Fitting a helical minibinder to a DUF7673 family protein

The starting design is a 74-residue minibinder that lays two helices against a mostly helical surface of its target, a DUF7673 family protein from Pseudomonadaceae.

Target sequence: MTTNTESPFLRHRALLVKHDYSAAQTLQSFVLSCWNGNTWQFRGDRLTNLDQEHRRAFLEMAQSYAIHGENDPDFMEVCRTMIEQRRRWAVENKAKMDELAESSPDDHPDGRAEYWREMDELGKQHTRNQELYLIDRE

Starting design: SFFEFLKELQELEEELEHAKTAYNRASEILEERKGKLGTEENREYYKLIKTLRSKASDGIKEIKKRIEERIRNA

Backbone model:
Amino acid sequence: MTTNTESPFLRHRALLVKHDYSAAQTLQSFVLSCWNGNTWQFRGDRLTNLDQEHRRAFLEMAQSYAIHGENDPDFMEVCRTMIEQRRRWAVENKAKMDELAESSPDDHPDGRAEYWREMDELGKQHTRNQELYLIDRE
Amino acid sequence: SFFEFLKELQELEEELEHAKTAYNRASEILEERKGKLGTEENREYYKLIKTLRSKASDGIKEIKKRIEERIRNA
Repeated sequence: MTTNTESPFLRHRALLVKHDYSAAQTLQSFVLSCWNGNTWQFRGDRLTNLDQEHRRAFLEMAQSYAIHGENDPDFMEVCRTMIEQRRRWAVENKAKMDELAESSPDDHPDGRAEYWREMDELGKQHTRNQELYLIDRE
Repeated sequence: SFFEFLKELQELEEELEHAKTAYNRASEILEERKGKLGTEENREYYKLIKTLRSKASDGIKEIKKRIEERIRNA
């Protein structure tokens, strides 16, 4: 057995830590679920929406994880990066909530309805952040 | 004009629905966190959500008043 190729977690790092489109998010959820399946759920039905390039990336990463698990340092590095990113996003979410608390719907640049819509969206994201242990729950 | 009236009323109704949704979201969060205020960060979030709910409550009242006034003046 030769190991002269890069880890797929290094080869596909951009998909995991830089991109935010649907297929990238599917692969990200898969990798996070491998790292901590108690917190991060992977929805297998989303695999049918991957084009050939992303299906190949999925199969490469799944095979590598099955063989090497957490002994792959590139796997561990991308997982740490993805979690840190999501913790930063949770901090940003709270900062936006603080901004809404200190302003008025009349002040919102996109109109009064958008003020309320944004408030609801930030609240939904706050709940998700708690469920994922990205912020304190208790 | 009648078209302008309908457009303005539609915009107010849309705003009202968003404000109600935001109020309900904040209420759900507050109920979930009741009795779970053991950290300073958790207490800080609770105060923030209470503030946002209060703004949504006031917003609902104001939007309803604007709708009533617009209908009355049609």

On the binder's first helix, Glu15 forms a salt bridge with target Arg112 and a hydrogen bond to target Trp116, while Arg25 pairs with target Asp120. On its second helix, Leu48, Ile49 and Leu52 gather around target Met97, and Tyr45 lies against target Lys94 and His126. All structures and binding effects here are computed, not measured.

The first step, the T39K and N42R variant, is predicted to engage the target far less strongly than the starting design. Binder Thr39, in the connecting loop, and Asn42, on the second helix, only graze target Glu138. Positive charges might seem to suit that neighbour, yet the variant has no reliable placement, and the old contacts do not explain why.

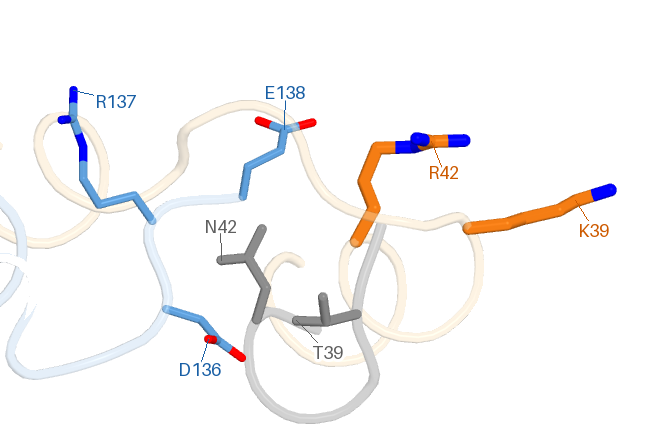
T39K and N42R are laid onto the earlier pose near target Asp136, Arg137 and Glu138, with old side chains gray, new ones orange and target residues blue. Here and below, any dashes link polar atoms that lie close in one sampled model; the discussion ignores those that don't recur across predictions.

Carrying E15D, L52F and I63F, the binder forms a much weaker predicted interaction than the starting design. Aspartate is shorter than glutamate and may fall short of target Arg112 and Trp116, while the phenylalanines add bulk near target Met97 and Trp116. With no dependable model of the complex, the loss cannot be assigned to any one substitution.

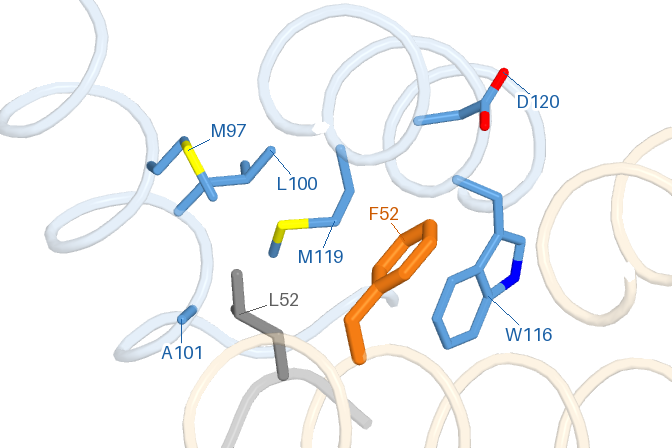
L52F is shown among target Met97, Leu100, Ala101 and Met119.

The model's output for T21A, G38A and L48F is greatly impaired binding. Binder Thr21 originally rests against target Asp120, Leu48 meets target Lys94, Met97 and Asp98, and Gly38 has no lasting partner. A trimmed contact, a stiffer loop or an oversized ring could each be responsible, but the variant's position is too uncertain to tell.

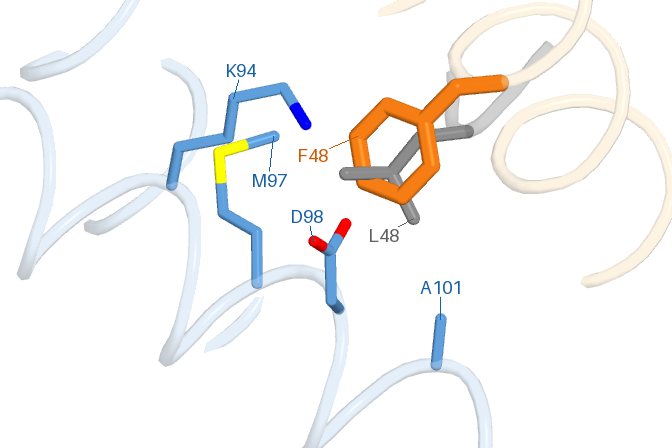
L48F is shown beside target Lys94, Met97, Asp98 and Ala101.

With E32M, K36R and A56E, the design is likely a far poorer binder than the starting one. Binder Glu32 and Lys36 only brush the target, whereas Ala56 sits against target Trp116. No clear binding mode emerges. A long, charged glutamate plausibly fits badly where a methyl group meets that ring, though its effect is not isolated.

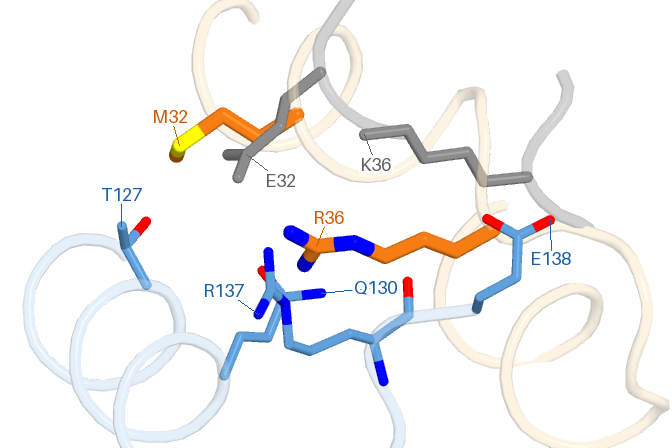
E32M and K36R are laid onto the earlier pose near target Gln130, Arg137 and Glu138.

Introducing E41K and L52F leaves predicted affinity about unchanged. Binder Lys41 gains contact with target Asp136, and Phe52 keeps the leucine's target partners, Met97, Leu100, Ala101 and Met119. Elsewhere, binder His18 reaches target Ala113, but Ile29 loses target His126 and Ala56 loses target Trp116. The hydrophobic patch appears to accept a ring, which points to the other substitutions, or the combination, in the earlier L52F variant. The starting design stays.

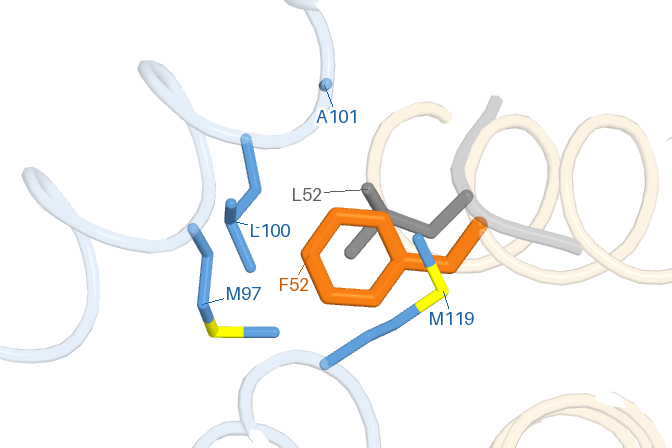
L52F is shown with target Met97, Leu100, Ala101 and Met119.

Assessed with A26T and Y45D, the binder is predicted to outperform the starting design. Where binder Tyr45 simply leans on target Lys94 and His126, Asp45 makes a salt bridge to the lysine and a hydrogen bond to the histidine. Thr26 adds a faint contact with target Met119. Charge pairing is a plausible source of the gain, although the substitutions arrive together. Both are carried forward into the best design so far.

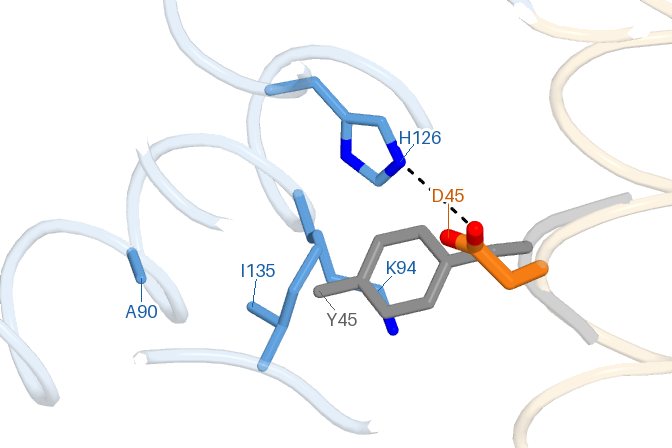
Y45D is shown near target Ala90, Lys94, His126 and Ile135.

The L37S and I49V variant is modelled to engage the target about as strongly as the best design so far. Binder position 37 gives up a backbone hydrogen bond to target Glu138, while Val49, like the isoleucine it replaces, only skims target Met97. That loop bond and the extra carbon seem to matter little. Neither substitution is kept.

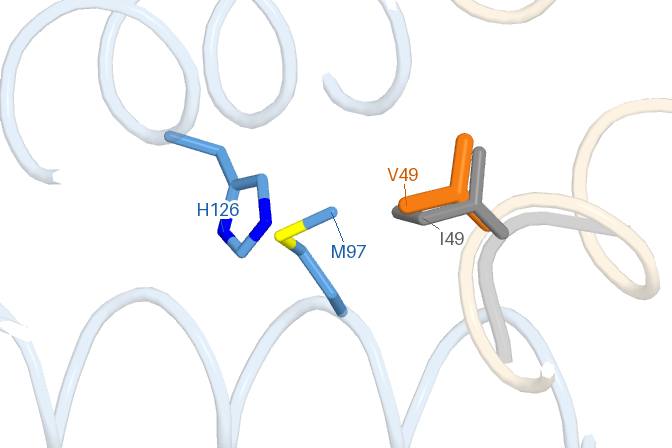
I49V is shown near target Met97 and His126.

Carrying A22V, T26V and R33K, the binder forms a weaker predicted interaction than the best design so far. Binder Val22 touches target Trp116 and Asp120 as well as Met119, Val26 loses its light touch on Met119, and Lys33 hydrogen-bonds to target Gln130. However, binder Thr21 leaves target Asp120, and Arg25 and Ile29 leave target Gly123. The larger residue at 22 may prop the helix away, so that local gains cost contacts farther along.

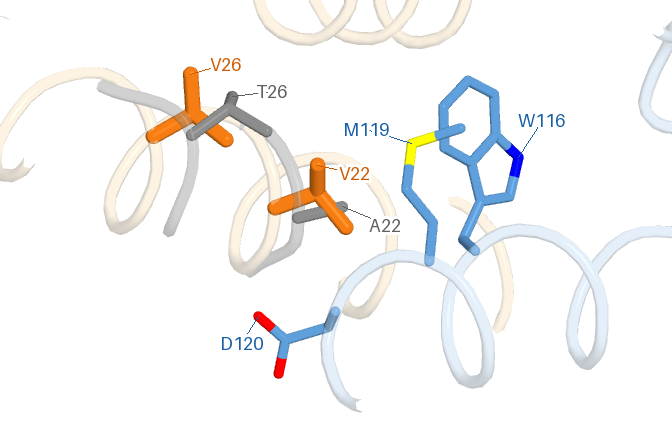
A22V and T26V are shown with target Trp116, Met119 and Asp120.

For E15M and T21E, the model gives sharply impaired binding. Binder Met15 still lies against target Arg112, Ala113 and Trp116, but makes neither the salt bridge nor the hydrogen bond. Glu21 brings an acid near target Asp120 and keeps little of the threonine's contact. Binder Asp45 also loses its salt bridge to target Lys94, and Leu52 parts from target Met119. Lost polar bonding and charge repulsion may both contribute.

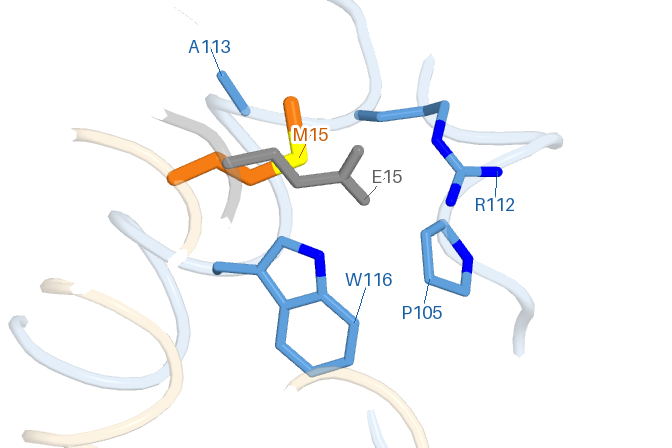
E15M is shown with target Pro105, Arg112, Ala113 and Trp116.

E15M with K55R is expected to make a far poorer binder than the best design so far. This pair removes the polar head of binder Glu15 and replaces Lys55, which touches target Ala101 and hydrogen-bonds to the backbone of target Ser103. The variant cannot be placed reliably. Suspicion falls on Met15, common to this step and the previous one, but it is not tested alone.

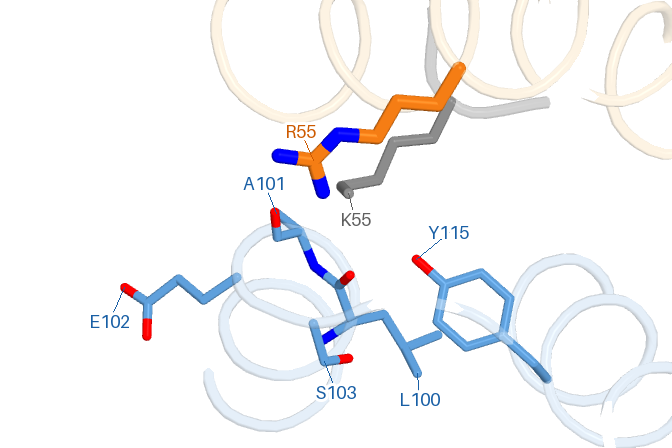
K55R is laid onto the earlier pose near target Ala101, Glu102 and Ser103.

Introducing R25K, R33Y and E41K increases predicted affinity. Binder Lys25 gives up the arginine's salt bridge to target Asp120, stays against Gly123 and Lys124, and hydrogen-bonds to Thr127. Binder Tyr33 turns glancing contacts into hydrogen bonds with target His126 and Gln130, perhaps because its rigid ring holds a hydroxyl within reach. Binder Lys41 replaces an acid beside target Asp136, though it approaches the like-charged target Lys94. All three are carried forward and share the credit.

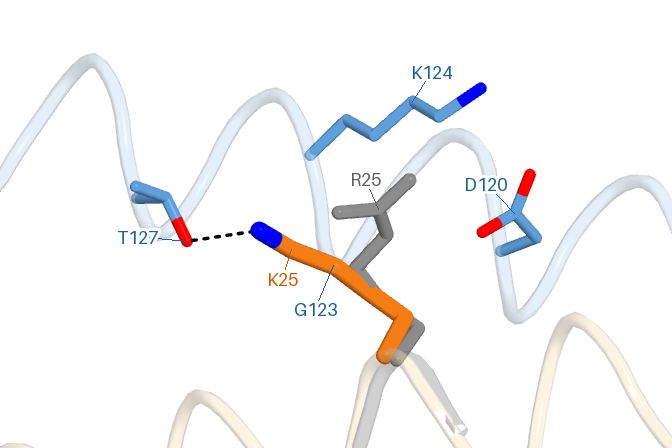
R25K is shown with target Asp120, Gly123, Lys124 and Thr127.

Assessed with E15Q and R66P, the binder is computed to underperform the best design so far by a wide margin. Gln15 lacks the charge that pairs with target Arg112, while removing binder Arg66 should ease repulsion from that same residue. Proline, however, cannot donate a backbone hydrogen bond and may disrupt the second helix. There is no trustworthy complex to confirm this.

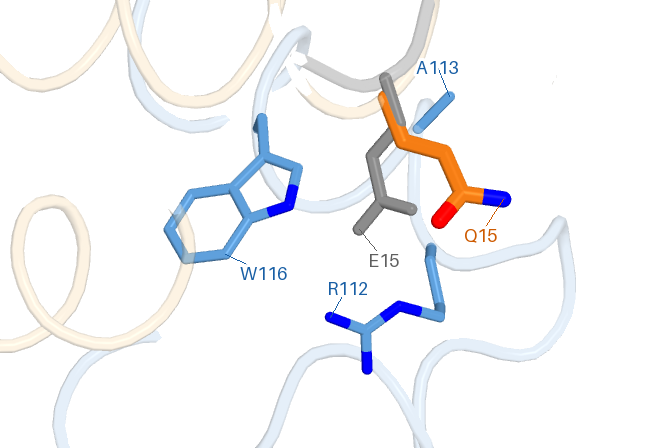
E15Q is laid onto the earlier pose beside target Arg112, Ala113 and Trp116.

The E32S and N42L variant is predicted to engage the target more strongly than the best design so far. Binder Ser32 hydrogen-bonds to target Gln130, where the glutamate has no stable contact. Binder Leu42 spreads across target Asp136, Arg137 and Glu138, whereas the asparagine meets only Arg137; even charged residues offer carbon surfaces to a leucine. These gains apparently outweigh lost contacts, including a salt bridge from binder Glu62 to target Arg112. Both substitutions are kept.

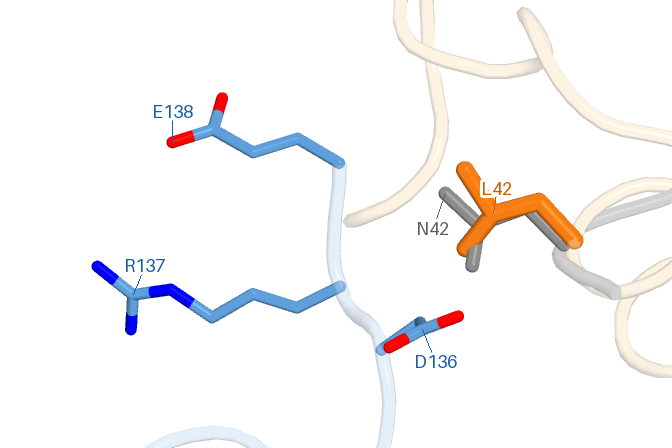
N42L is shown beside target Asp136, Arg137 and Glu138.

Carrying L48Y and K55L, the binder forms a far weaker modelled interaction than the best design so far. Tyrosine may be too large for the place binder Leu48 occupies against target Met97 and Asp98, consistent with the earlier L48F variant. A leucine side chain at 55 also cannot hydrogen-bond to target Ser103. The variant finds no convincing position, so both explanations remain open.

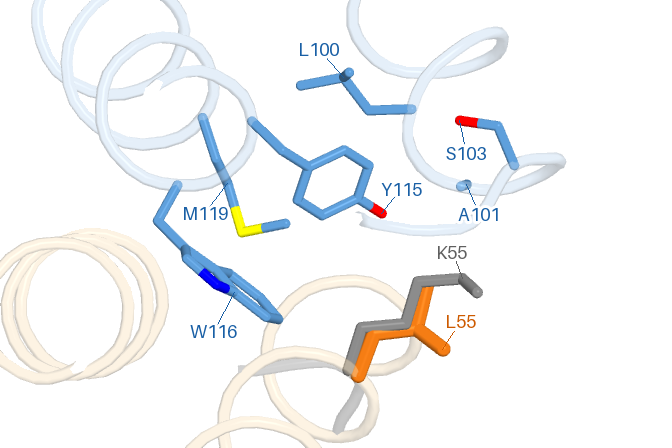
K55L is laid onto the earlier pose near target Leu100, Ala101 and Ser103.

The computed result for T21L, Y33E and I49G is strongly impaired binding. Binder Leu21 still meets target Asp120, but Glu33 loses the tyrosine's hydrogen bonds to target His126 and Gln130, and Gly49 no longer reaches target Met97. Binder Ser32 loses its bond to Gln130 too. Glycine may also loosen the helix, and new contacts elsewhere evidently do not compensate.

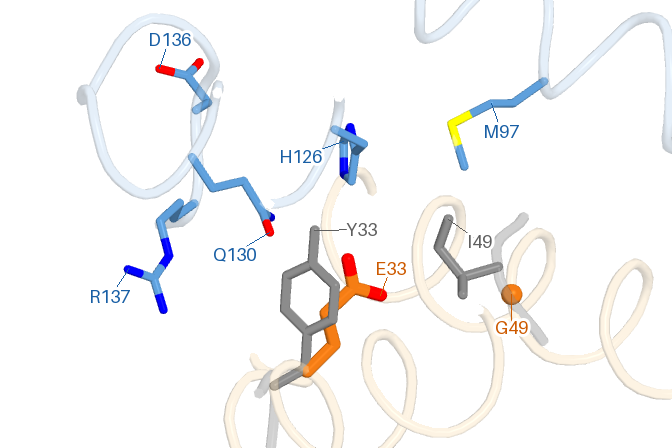
Y33E and I49G are shown with target Met97, His126 and Gln130.

E15F and T51V are expected to give a much poorer binder than the best design so far. Binder Thr51 has only marginal contact with target Ala101, and valine is similar in size. Phenylalanine at 15 is the more drastic change, with no polar group for target Arg112 or Trp116. It is the likelier cause, though the variant's contacts cannot be established.

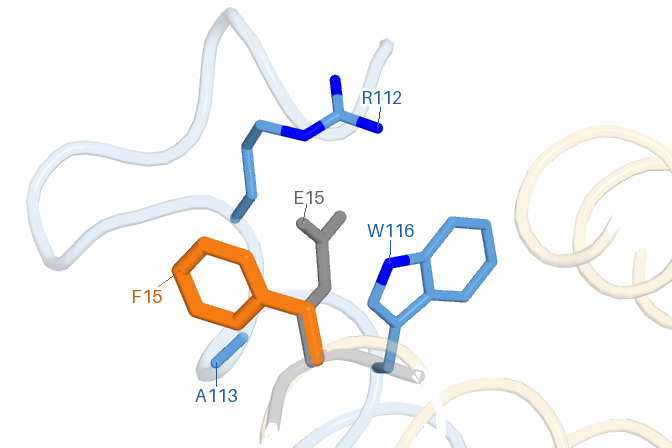
E15F is laid onto the earlier pose beside target Arg112, Ala113 and Trp116.

Introducing K25D and D45A decreases predicted affinity. Binder Asp25 gains a salt bridge to target Lys124, but sits near the like-charged Asp120 and loses the hydrogen bond to Thr127. Binder Ala45 cannot pair with target Lys94. Contacts along the first helix shift too, with binder His18 leaving target Trp116 and Ala22 leaving target Met119. The new charge pair seems not to repay these costs.

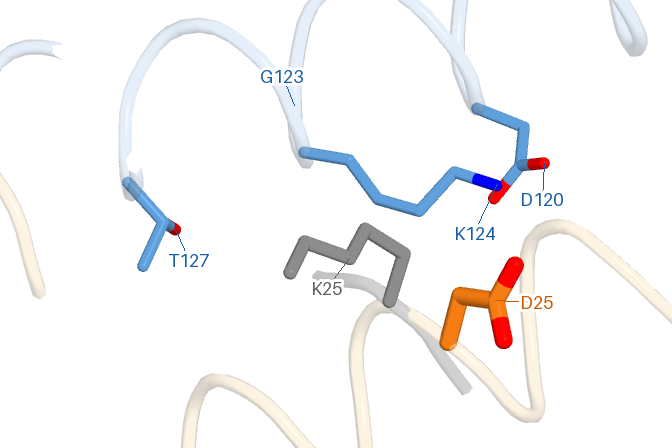
K25D is shown with target Asp120, Gly123, Lys124 and Thr127.

Assessed with E15Q and K25T, the binder is predicted to perform like the best design so far. Binder Gln15 replaces the salt bridge to target Arg112 with a hydrogen bond and loses contact with Trp116. Binder Thr25 hydrogen-bonds to target Asp120 instead of Thr127. The charge at 15 thus appears dispensable in this pairing, which makes proline the stronger suspect in the earlier E15Q variant. Neither substitution is kept.

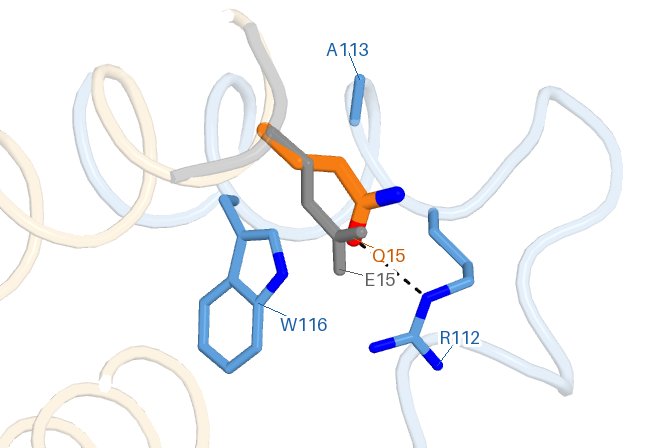
E15Q is shown with target Arg112, Ala113 and Trp116.

The best design overall carries R25K, A26T, E32S, R33Y, E41K, N42L and Y45D. It is predicted to bind far better than the starting design, and its interface is modelled with confidence.

Final design: SFFEFLKELQELEEELEHAKTAYNKTSEILESYKGKLGTEKLREDYKLIKTLRSKASDGIKEIKKRIEERIRNA

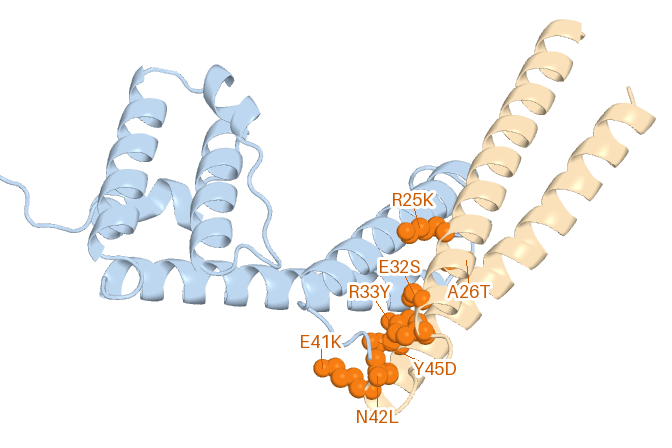
The whole final complex shows the target in pale blue and the binder in pale orange, with side chains that differ from the start as orange spheres.

Against this target, the predictions favor a hydrophobic centre flanked by polar bonds. Binder Leu48, Ile49 and Leu52 cover the patch around target Met97, with valine apparently tolerated at 49 and phenylalanine at 52. Small residues at binder positions 19, 22 and 56 sit against target Trp116 and Met119. Binder position 15 does best with a polar side chain long enough to reach target Arg112, either glutamate or, alongside Thr25, glutamine. Binder Lys55 holds the backbone of target Ser103.

Toward the binder's loop, the predictions favor Asp45 facing target Lys94, a hydrogen-bonding lysine or threonine at 25, hydroxyl groups at 32 and 33 for the patch around target His126 and Gln130, and Leu42 against the target's terminal loop. They disfavor variants with a nonpolar residue at 15, rings at 48, larger residues at 22 or 56, acids at 21, 25 or 33, or a new glycine or proline within the second helix. Because the substitutions come in groups, each of these preferences is an inference.